# Fitting an antibody to Cx9C motif-containing protein 4

How does a binder grip a surface where small hydrophobic patches lie among glutamines and charged side chains? Covering the patches is favorable, but each polar group buried along the way needs a partner to replace the water it loses. This site on mitochondrial Cx9C motif-containing protein 4, from Schizosaccharomyces pombe, poses that problem across both helices and loops.

Target sequence: MVDCQKEACNLQSCIQRNQYNQGNCEKFVNDLLLCCKRWYDKNSLTGNEAPHTCPELKPLLRQLSSRNLT

Starting antibody Fv: VH: QVQLVQSGAEVKKPGASVKVSCKGSGYTFTVALIHWVRQAPGQRLEWIGEIFPGNGIARYNQKFKGRVTLTVDISASTAYMELSSLRSEDTAVYYCARQLYLVPEKAIWGQGTLVTVSS VL: DVVMTQSPLSLPVTPGEPASISCRSSQSLLDSLFLSNLNWYLQKPGQSPQLLIYGISNRRSGVPDRFSGSGSGTDFTLKISRVEAEDVGVYYCMQSSQGLPTFGQGTKVEIK

Folding the sequences together gives this model.
């Protein structure tokens, strides 16, 4: 099952590798957001708790829209 | 329930070291940053450093670099802050706090650990 | 280091009246992956700090709507529209968008 832990760790690794320059890590931000979207798409009617690495659905969709990833 | 539970208060003499623990429960310990922050009596909050349990890599406030070491024990879901060469001005409440990228609203803090340094 | 300067440092208020706390940064704050260019915390007596506002103006879930944050650049404000007895404590602003995270001095809000 999708839990987005790898994507969260990949984002952190990118930030550390780039001396905490967050702008160089936009791909990994997008990867985590998209992973979270896939989780909600699969689990929207299940009642299961979203991964702790994922925003609530409304903030998630807002971020995806602002990044043209919808 | 997500919690950060810290070790108990400590009284130390100048020159000694202290190691404060912070046990996380109710979430996957390896995916969230653990920050360490302190507050001396009557003073502002001061960031000490952070550690990512997923890879054990830490970043430090330069003011404390050389005296502070942050570590984790993943199997115990516990982060540690060790401060050496203690001085009276290190008397403070020391906090750990969890941070998740992209989900800042899920930040939580431990209850704090009073460290008193007196001769 | 980015210096955060709060005013006032002490704010006695009458219950039911508004309160306003100012926070100024020594440099303009940048967006952060933390969504936390400017955050506000409340530390109630005997407790650890608790997040009220993140990313300048976003209330944490469960924070009453009488709390609001605003600002941009170097100037930020926390407002409490009608102070209640449970709102007493020390309010801190914090930035984490540039360099290491830094906090303001705190503003002690108390009932007069």
């Amino acid at each position: 099952m999708v839990d987005c832990q790898k994507e969260a760790c990949n984002l952190q690794s990118c930030i550390q590798r780039n001396q905490y320059n967050q702008g160089n890590c936009e791909k990994f931000v997008n990867d985590l957001l998209l992973c979270c979207k896939r989780w909600y798409d699969k689990n929207s009617l299940t009642g299961n708790e979203a991964p702790h690495t994922c925003p609530e659905l409304k903030p998630l969709l807002r971020q995806l829209s602002s990044r043209n990833l919808t | 329930q997500v919690q950060l539970v810290q070790s108990g208060a400590e009284v130390k003499k100048p020159g000694a070291s202290v190691k404060v623990s912070c046990k996380g429960s109710g979430y996957t310990f390896t995916v969230a940053l653990i920050h360490w922050v302190r507050q001396a009596p009557g003073q502002r909050l001061e960031w000490i450093g952070e550690i990512f349990p997923g890879n054990g890599i830490a970043r430090y406030n330069q003011k404390f670099k050389g005296r502070v070491t942050l570590t984790v024990d993943i199997s115990a879901s516990t982060a540690y802050m060790e401060l050496s060469s203690l001085r009276s001005e290190d008397t403070a409440v020391y906090y750990c706090a969890r941070q998740l990228y992209l989900v800042p609203e899920k930040a939580i803090w431990g209850q704090g650990t009073l460290v008193t340094v007196s001769s | 280091d980015v210096v955060m300067t709060q005013s006032p440092l002490s704010l006695p208020v009458t219950p039911g009246e508004p309160a306003s706390i100012s926070c100024r940064s020594s440099q303009s704050l940048l967006d952060s992956l933390f969504l936390s260019n400017l955050n506000w915390y409340l530390q109630k007596p005997g407790q650890s700090p608790q997040l009220l506002i993140y990313g300048i103006s976003n209330r944490r879930s469960g924070v009453p709507d009488r709390f609001s944050g605003s600002g941009s650049g170097t100037d930020f404000t926390l407002k409490i529209s009608r102070v209640e007895a449970e709102d007493v404590g020390v309010y801190y602003c914090m930035q984490s968008s540039q360099g290491l995270p830094t906090f303001g001095q705190g503003t002690k809000v108390e009932i007069k």

Every structure and binding outcome here is computed, and none has been measured. Numbering is sequential along each chain. Binder residues carry the prefix VH or VL, and unprefixed residues are the target's. Each trial modifies the current lead, initially the starting design, and is compared with it.

## CDR-H3 and the neighboring loops

Problem 1. VH V103 rests against target loop residues C54 and P55, while VL N58 has no stable partner. What do VH V103T and VL N58D do?

Solution. The pair is predicted to leave binding about unchanged and is not kept. VH T103 retains the valine's contacts and hydrogen-bonds to the H52 backbone, while VL D58 forms a salt bridge with R62. The cost of shedding water may offset these gains.

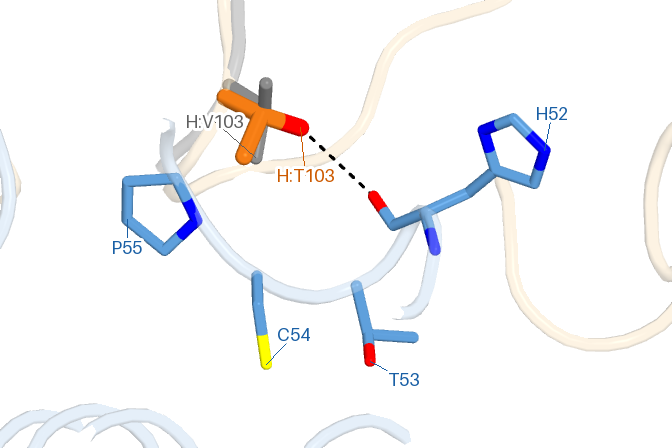
VH V103T beside target H52, T53, C54 and P55, with the old side chain gray, the new one orange and target residues blue. The close-ups each come from a single predicted structure, whose polar contacts are dashed; the description keeps to bonds found in a majority of the models.

Problem 2. VH Y101 lies against L11, Q12 and I15, hydrogen-bonding to Q12. VL L33 touches Q22 and V29, with a backbone hydrogen bond to Q22. What follows from VH Y101F and VL L33G?

Solution. Predicted binding hardly moves, so the current lead stays. VH F101 covers the same residues without the hydrogen bond, and VL G33 keeps only its backbone bond. The hydroxyl and the leucine side chain both seem dispensable here.

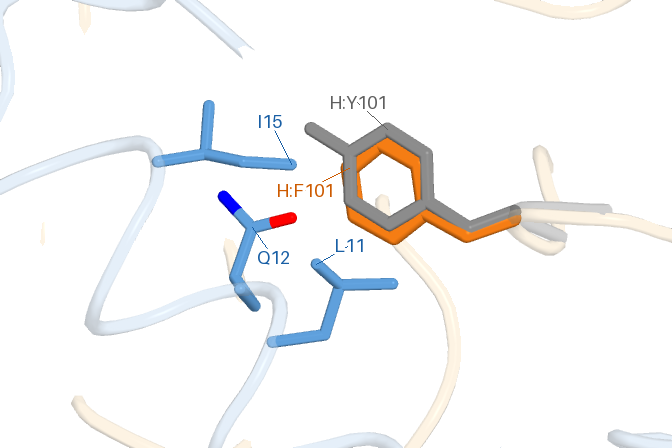
VH Y101F with target L11, Q12 and I15.

Problem 3. VH R59 leans on Y20, VH L102 meets V29, L32 and L33 of the target, and VL L35 grazes Q63. How do VH R59L, VH L102I and VL L35Y fare?

Solution. They are predicted to weaken binding and are dropped. Both new VH residues keep the old partners and VL Y35 settles against Q63, but VH Y101 loses its L11 contact and Q12 hydrogen bond. Altered shapes may displace CDR-H3, though no single replacement can be blamed.

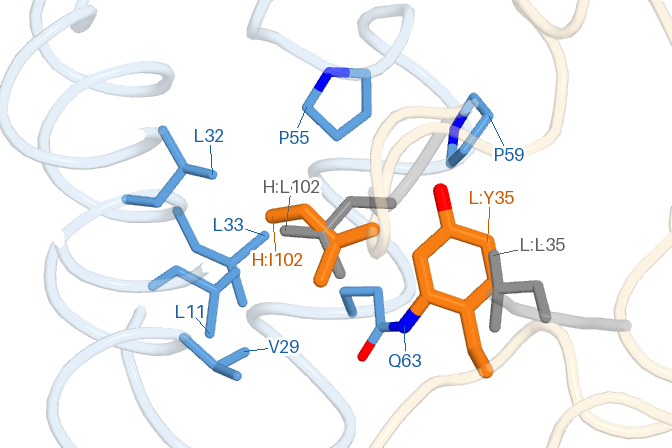
VH L102I and VL L35Y among target residues including V29, L32, L33 and Q63.

Problem 4. In CDR-H1, VH G26 skims H52 and VH T28 contacts Q5. What happens with VH G26T and VH T28N?

Solution. The prediction, with some doubt, is that they weaken binding, and neither is kept. VH N28 hydrogen-bonds to Q5 and reaches H52, but VH Y27 and VH L100 lose that histidine. VH T26 finds no lasting partner and may restrict a backbone that glycine leaves flexible.

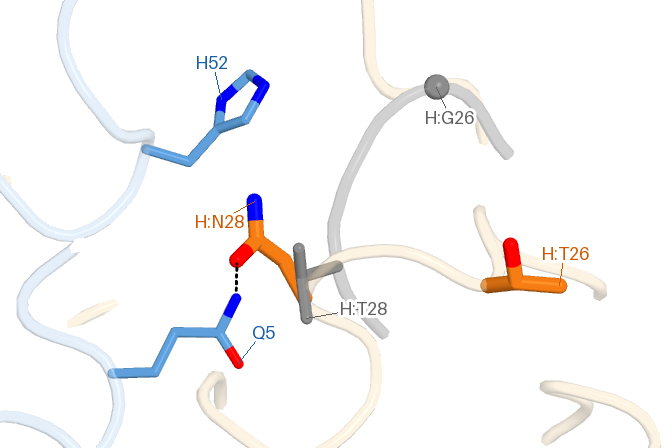
VH G26T and VH T28N near target Q5 and H52.

## CDR-L3, CDR-L2 and the VH contact surface

Problem 5. VL S97, in CDR-L3, makes no consistent contact with the target. Does VL S97L matter?

Solution. This replacement is predicted to strengthen binding and enters the current lead. The leucine has no stable target contact either. Elsewhere, VH V31 gains C9, VH E50 gains Y20 and VH F52 gains Q16, while VH Y101 loses Q12. The effect is presumably indirect, perhaps through packing between the antibody's loops.

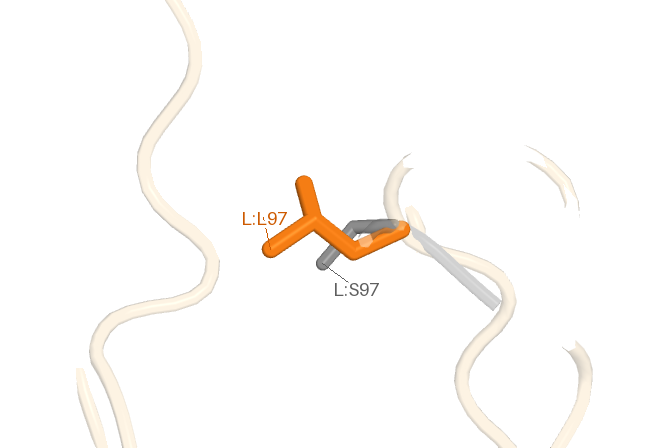
VL S97L, with no target residue close enough to draw.

Problem 6. VL N58 now hydrogen-bonds to R62, VL R60 has no regular partner, and VL Q98 brushes Y20. What comes of VL N58Y, VL R60K and VL Q98G?

Solution. Binding is predicted to stay much the same, and the current lead stands. VL Y58 keeps the R62 bond and spreads over K58 and P59. Losses elsewhere, including VH V31 from C9 and T53, may cancel that added coverage.

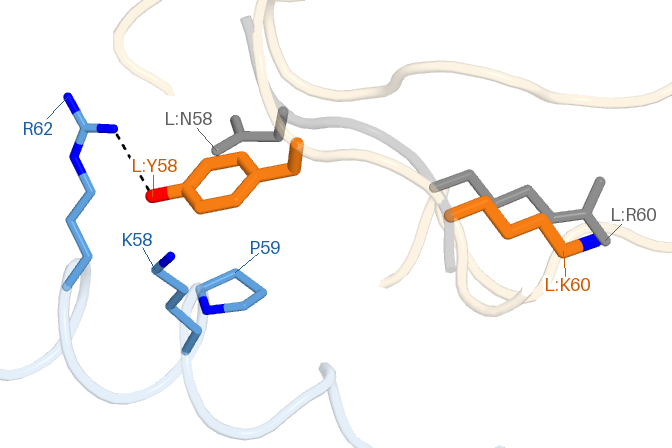
VL N58Y and VL R60K with target K58, P59 and R62.

Problem 7. VH Q99, in CDR-H3, lacks a stable target contact, and VL N58 bonds to R62. What if VH Q99Y accompanies VL N58Y?

Solution. This pairing is predicted to weaken binding and is set aside. VL Y58 reaches K58 and P59 but loses the R62 bond, while VH Y99 gains no partner. VH L100 also leaves H52, so the added bulk may shift CDR-H3 in this setting.

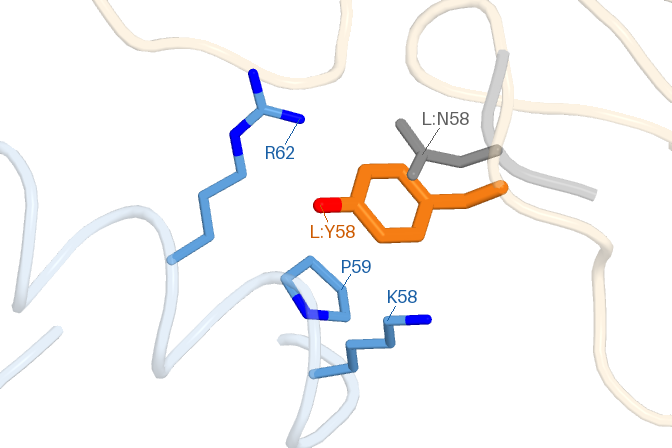
VL N58Y beside target K58, P59 and R62.

Problem 8. VH L33 only skirts Q12, Q16 and Y20. VH K106 touches H52 and hydrogen-bonds to the backbones of P51 and C54, and VL N58 bonds to R62. What do VH L33F, VH K106R and VL N58Y do together?

Solution. They are predicted to strengthen binding slightly, and all are carried forward. VH F33 lies across Q12, I15 and Q16, and VH R106 holds H52 and the C54 backbone. VL Y58 covers K58, P59 and R62 while keeping its hydrogen bond. Broad rings plausibly suit these helix faces, but the credit cannot be divided.

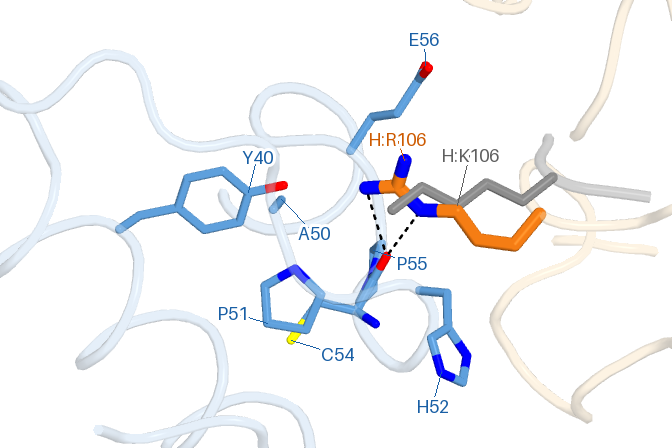
VH K106R among target residues including P51, H52 and C54.

## Around target E56 and its flanking loop and helix

Problem 9. VL S36, in CDR-L1, has no lasting target contact, and VL R60 just reaches E56. What is the effect of VL S36N with VL R60K?

Solution. The replacements are predicted to weaken binding and are discarded. Neither new side chain engages the target, while VH F33 loses I15 and VH Y101 loses Y20. Contacts at the replaced positions do not explain the result.

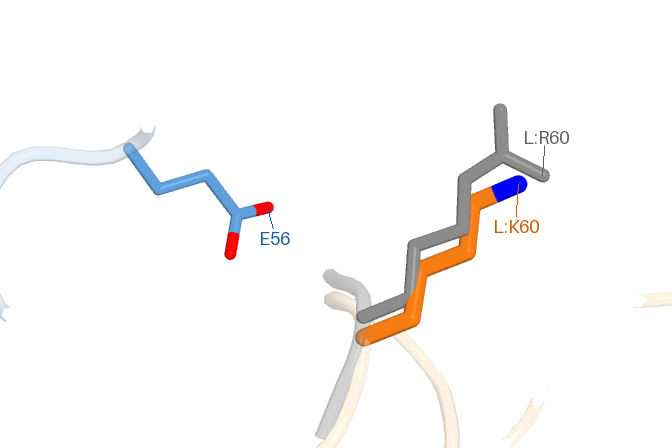
VL R60K near target E56.

Problem 10. VL R60 still grazes E56. What does VL R60K do alone?

Solution. No appreciable change in binding is predicted, so the arginine stays. Lysine preserves both the charge and the faint E56 contact. This points to VL S36N, or the combination, as the cause of the previous loss.

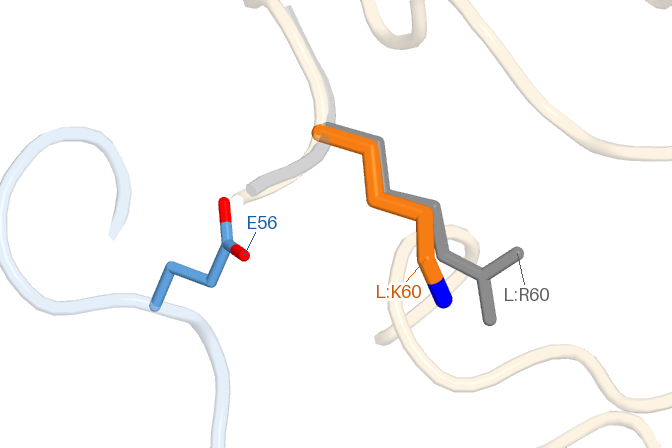
VL R60K and target E56.

Problem 11. VL Y58 covers K58, P59 and R62 and hydrogen-bonds to the last, while VL G99 lightly touches Y20. How do VL Y58N and VL G99L fare?

Solution. Predicted binding weakens, and the current lead is retained. VL L99 now presses against Y20, but VL N58 keeps only the R62 bond. Losing the ring's coverage is a plausible cost, as is giving up glycine's flexibility.

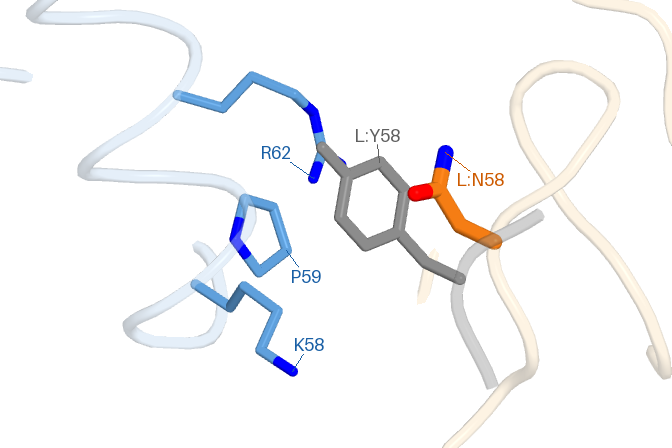
VL Y58N with target K58, P59 and R62.

Problem 12. VH R106 lies against H52 and bonds to the C54 backbone, and VL R59 brushes E56. What follows from VH R106T and VL R59H?

Solution. The pair is predicted to weaken binding greatly and is rejected. VH T106 scarcely reaches H52 or C54, whereas VL H59 keeps its marginal contact. Threonine is probably too short to hold this loop, although the trial does not isolate it.

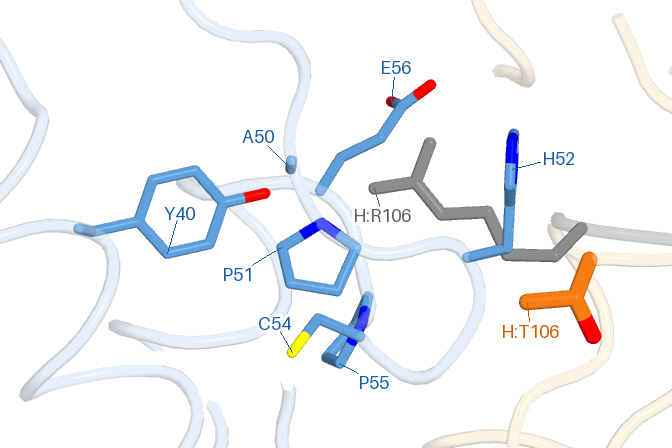
VH R106T with target residues including H52, C54 and E56.

Problem 13. VL L35 sits against P59 and Q63, and VL Y58 spans K58, P59 and R62. What happens with VL L35T and VL Y58Q?

Solution. Binding is predicted to weaken, so neither is adopted. VL T35 makes only glancing contact with Y20 and Q22, and VL Q58 holds R62 alone. Both positions give up P59, whose nonpolar ring likely prefers a hydrophobic cover.

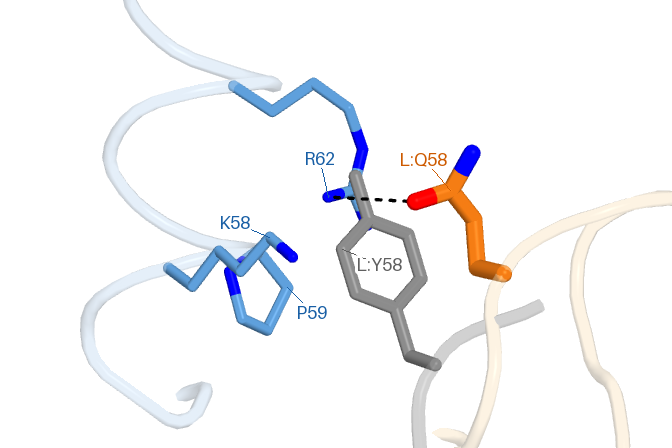
VL Y58Q beside target K58, P59 and R62.

## CDR-H3 and its VL neighbors

Problem 14. VH R98 touches and hydrogen-bonds to H52, while VH L102 nestles among target L11, V29 and L33. What do VH R98T and VH L102I do?

Solution. They are predicted to weaken binding slightly and are left out. VH T98 loses the histidine, and VH I102 exchanges target L33 for Q22. Either the shorter reach or the altered branching could be responsible.

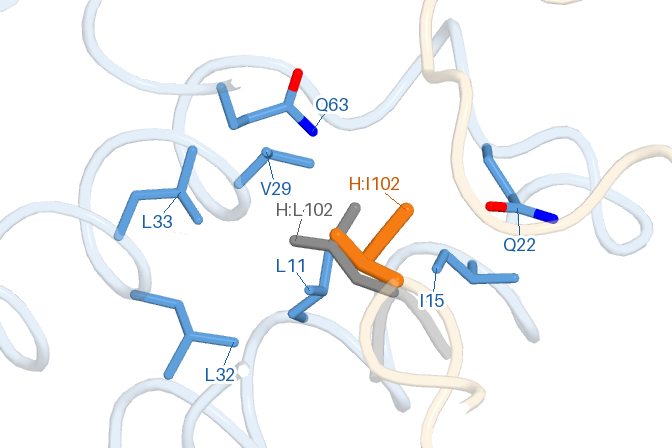
VH L102I among target residues including L11, Q22, V29 and L33.

Problem 15. VL P101, in CDR-L3, has no consistent target partner. Does VL P101L matter?

Solution. Predicted binding is essentially unchanged, and the proline stays. Leucine finds no partner either, and the contacts gained and lost elsewhere appear to balance.

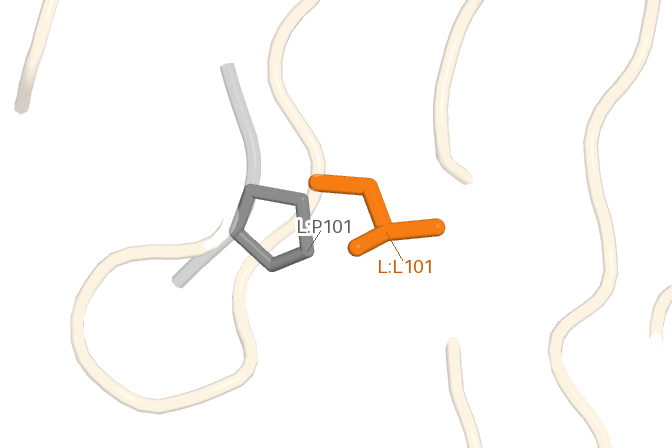
VL P101L, with no target residue near enough to show.

Problem 16. VH Q99 grazes Q12, VL R60 skims E56, and VL Q98 brushes Y20. What comes of VH Q99Y, VL R60K and VL Q98G?

Solution. The set is predicted to leave binding about level and is not kept. These positions remain marginal contacts. VH R98 gains a bond to the H52 backbone and VH L100 meets Q12, perhaps offset by lost coverage of I15 and L11.

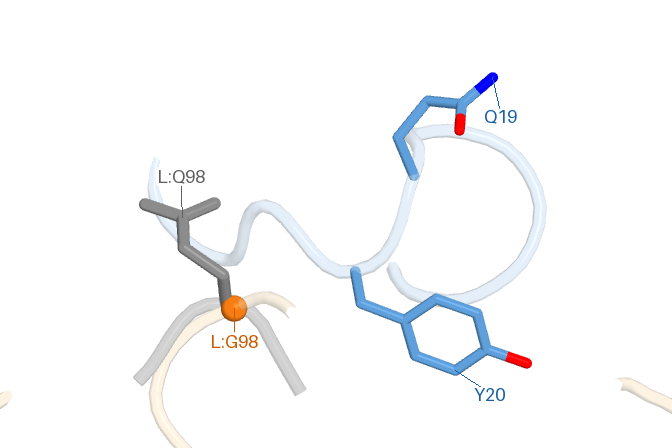
VL Q98G near target Q19 and Y20.

Problem 17. VH Y101 contacts L11, I15, Y20 and Q22, hydrogen-bonding to Q22 and, through its own backbone, to Q12. VL L35 rests on P59 and Q63. How do VH Y101F and VL L35N fare?

Solution. Together they are predicted to weaken binding, leaving the current lead in place. VH F101 loses the Q22 bond, and VL N35 bonds to Q63 but abandons P59. Since phenylalanine is tolerated in trial 2, losing the leucine may matter more, though the hydroxyl now has a different partner.

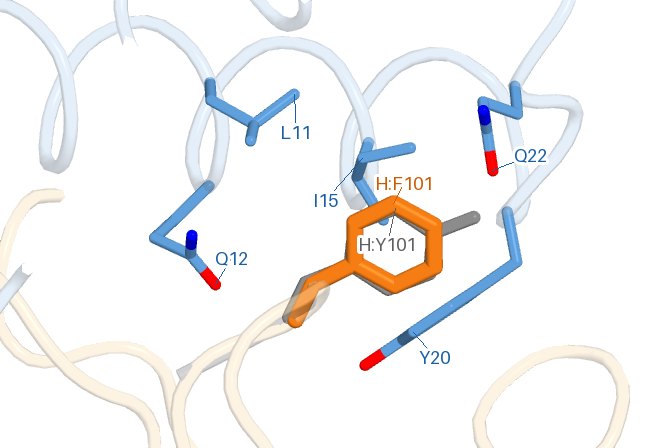
VH Y101F with target L11, Q12, I15, Y20 and Q22.

Problem 18. VH Q99 and VL Q98 still make faint contact with Q12 and Y20, respectively. What do VH Q99Y and VL Q98G do as a pair?

Solution. They are predicted to strengthen binding slightly and join the current lead. Their own contacts stay faint, but VH R98 bonds to the H52 backbone and VH L100 meets Q12, without the losses of trial 16. A subtle loop adjustment seems likely, and trials 7 and 16 suggest that it depends on context.

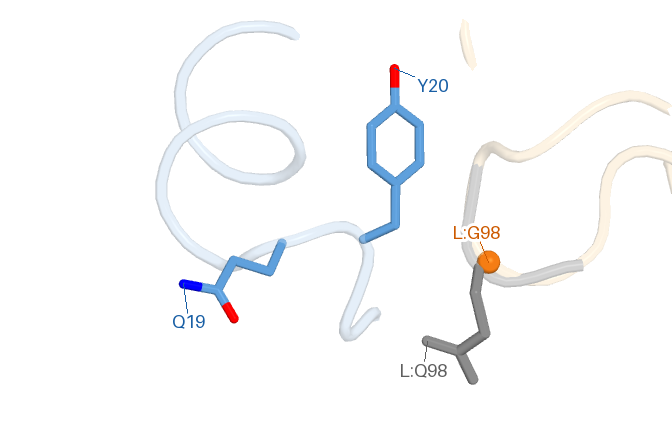
VL Q98G with target Q19 and Y20.

Problem 19. VH F33 covers Q12, I15 and Q16. VH E105 lies along P55 and E56, bonding to the E56 backbone, and the backbone of VL S61 bonds to E56. What follows from VH F33L, VH E105Y and VL S61H?

Solution. Binding is predicted to weaken sharply, and none is kept. VH Y105 retains its contacts and adds a bond to the C54 backbone, but VH L33 touches only Q12 and VL H61 loses its E56 bond. Those losses may dominate, though the tyrosine's bulk or lack of charge could contribute.

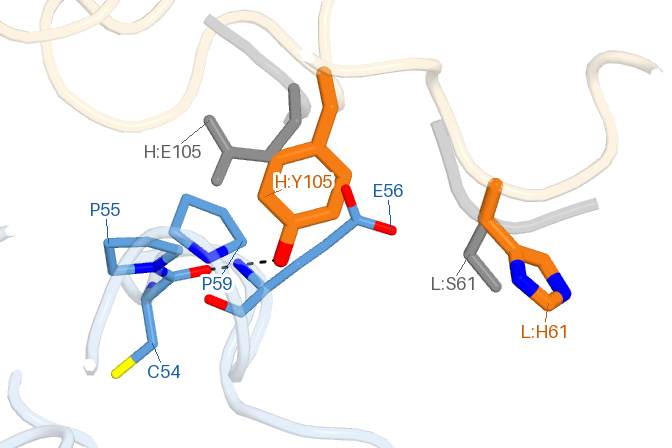
VH E105Y and VL S61H with target C54, P55, E56 and P59.

## The whole interface

The best design comes from trial 18 and carries VH L33F, VH Q99Y, VH K106R, VL N58Y, VL S97L and VL Q98G. Together these are predicted to strengthen binding greatly over the start, and the interface is modelled with confidence.

Final design: VH: QVQLVQSGAEVKKPGASVKVSCKGSGYTFTVAFIHWVRQAPGQRLEWIGEIFPGNGIARYNQKFKGRVTLTVDISASTAYMELSSLRSEDTAVYYCARYLYLVPERAIWGQGTLVTVSS VL: DVVMTQSPLSLPVTPGEPASISCRSSQSLLDSLFLSNLNWYLQKPGQSPQLLIYGISYRRSGVPDRFSGSGSGTDFTLKISRVEAEDVGVYYCMQSLGGLPTFGQGTKVEIK

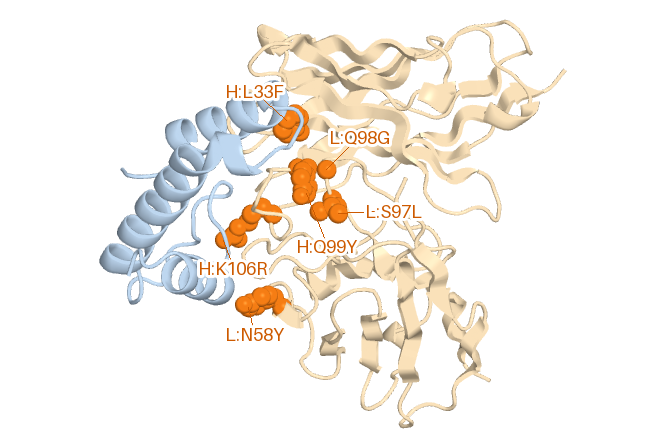
The final complex, with the target pale blue, the binder pale orange and side chains that differ from the start as orange spheres.

The predictions favor aromatic and hydrophobic cover for the target's helices: VH F33 and VH F52 around Q12, VH Y101 over L11 and I15, and VH L102 against target V29 and L33. Near P59, they favor VL L35 and VL Y58. Along the loop from H52 to E56, they favor long polar side chains that reach the target backbone, namely VH R98, VH E105 and VH R106, with the small VL S61 beside E56.

Away from direct contact, leucine at VL 97 is the only replacement predicted to strengthen binding on its own, and the other preferences are inferred from contacts and combined replacements. The predictions disfavor combinations that shorten VH R106, shrink VH F33, put isoleucine at VL-facing VH 102, or place small polar residues at VL 35 and VL 58. They also give little reason to trade a well-fitted nonpolar contact for an extra hydrogen bond.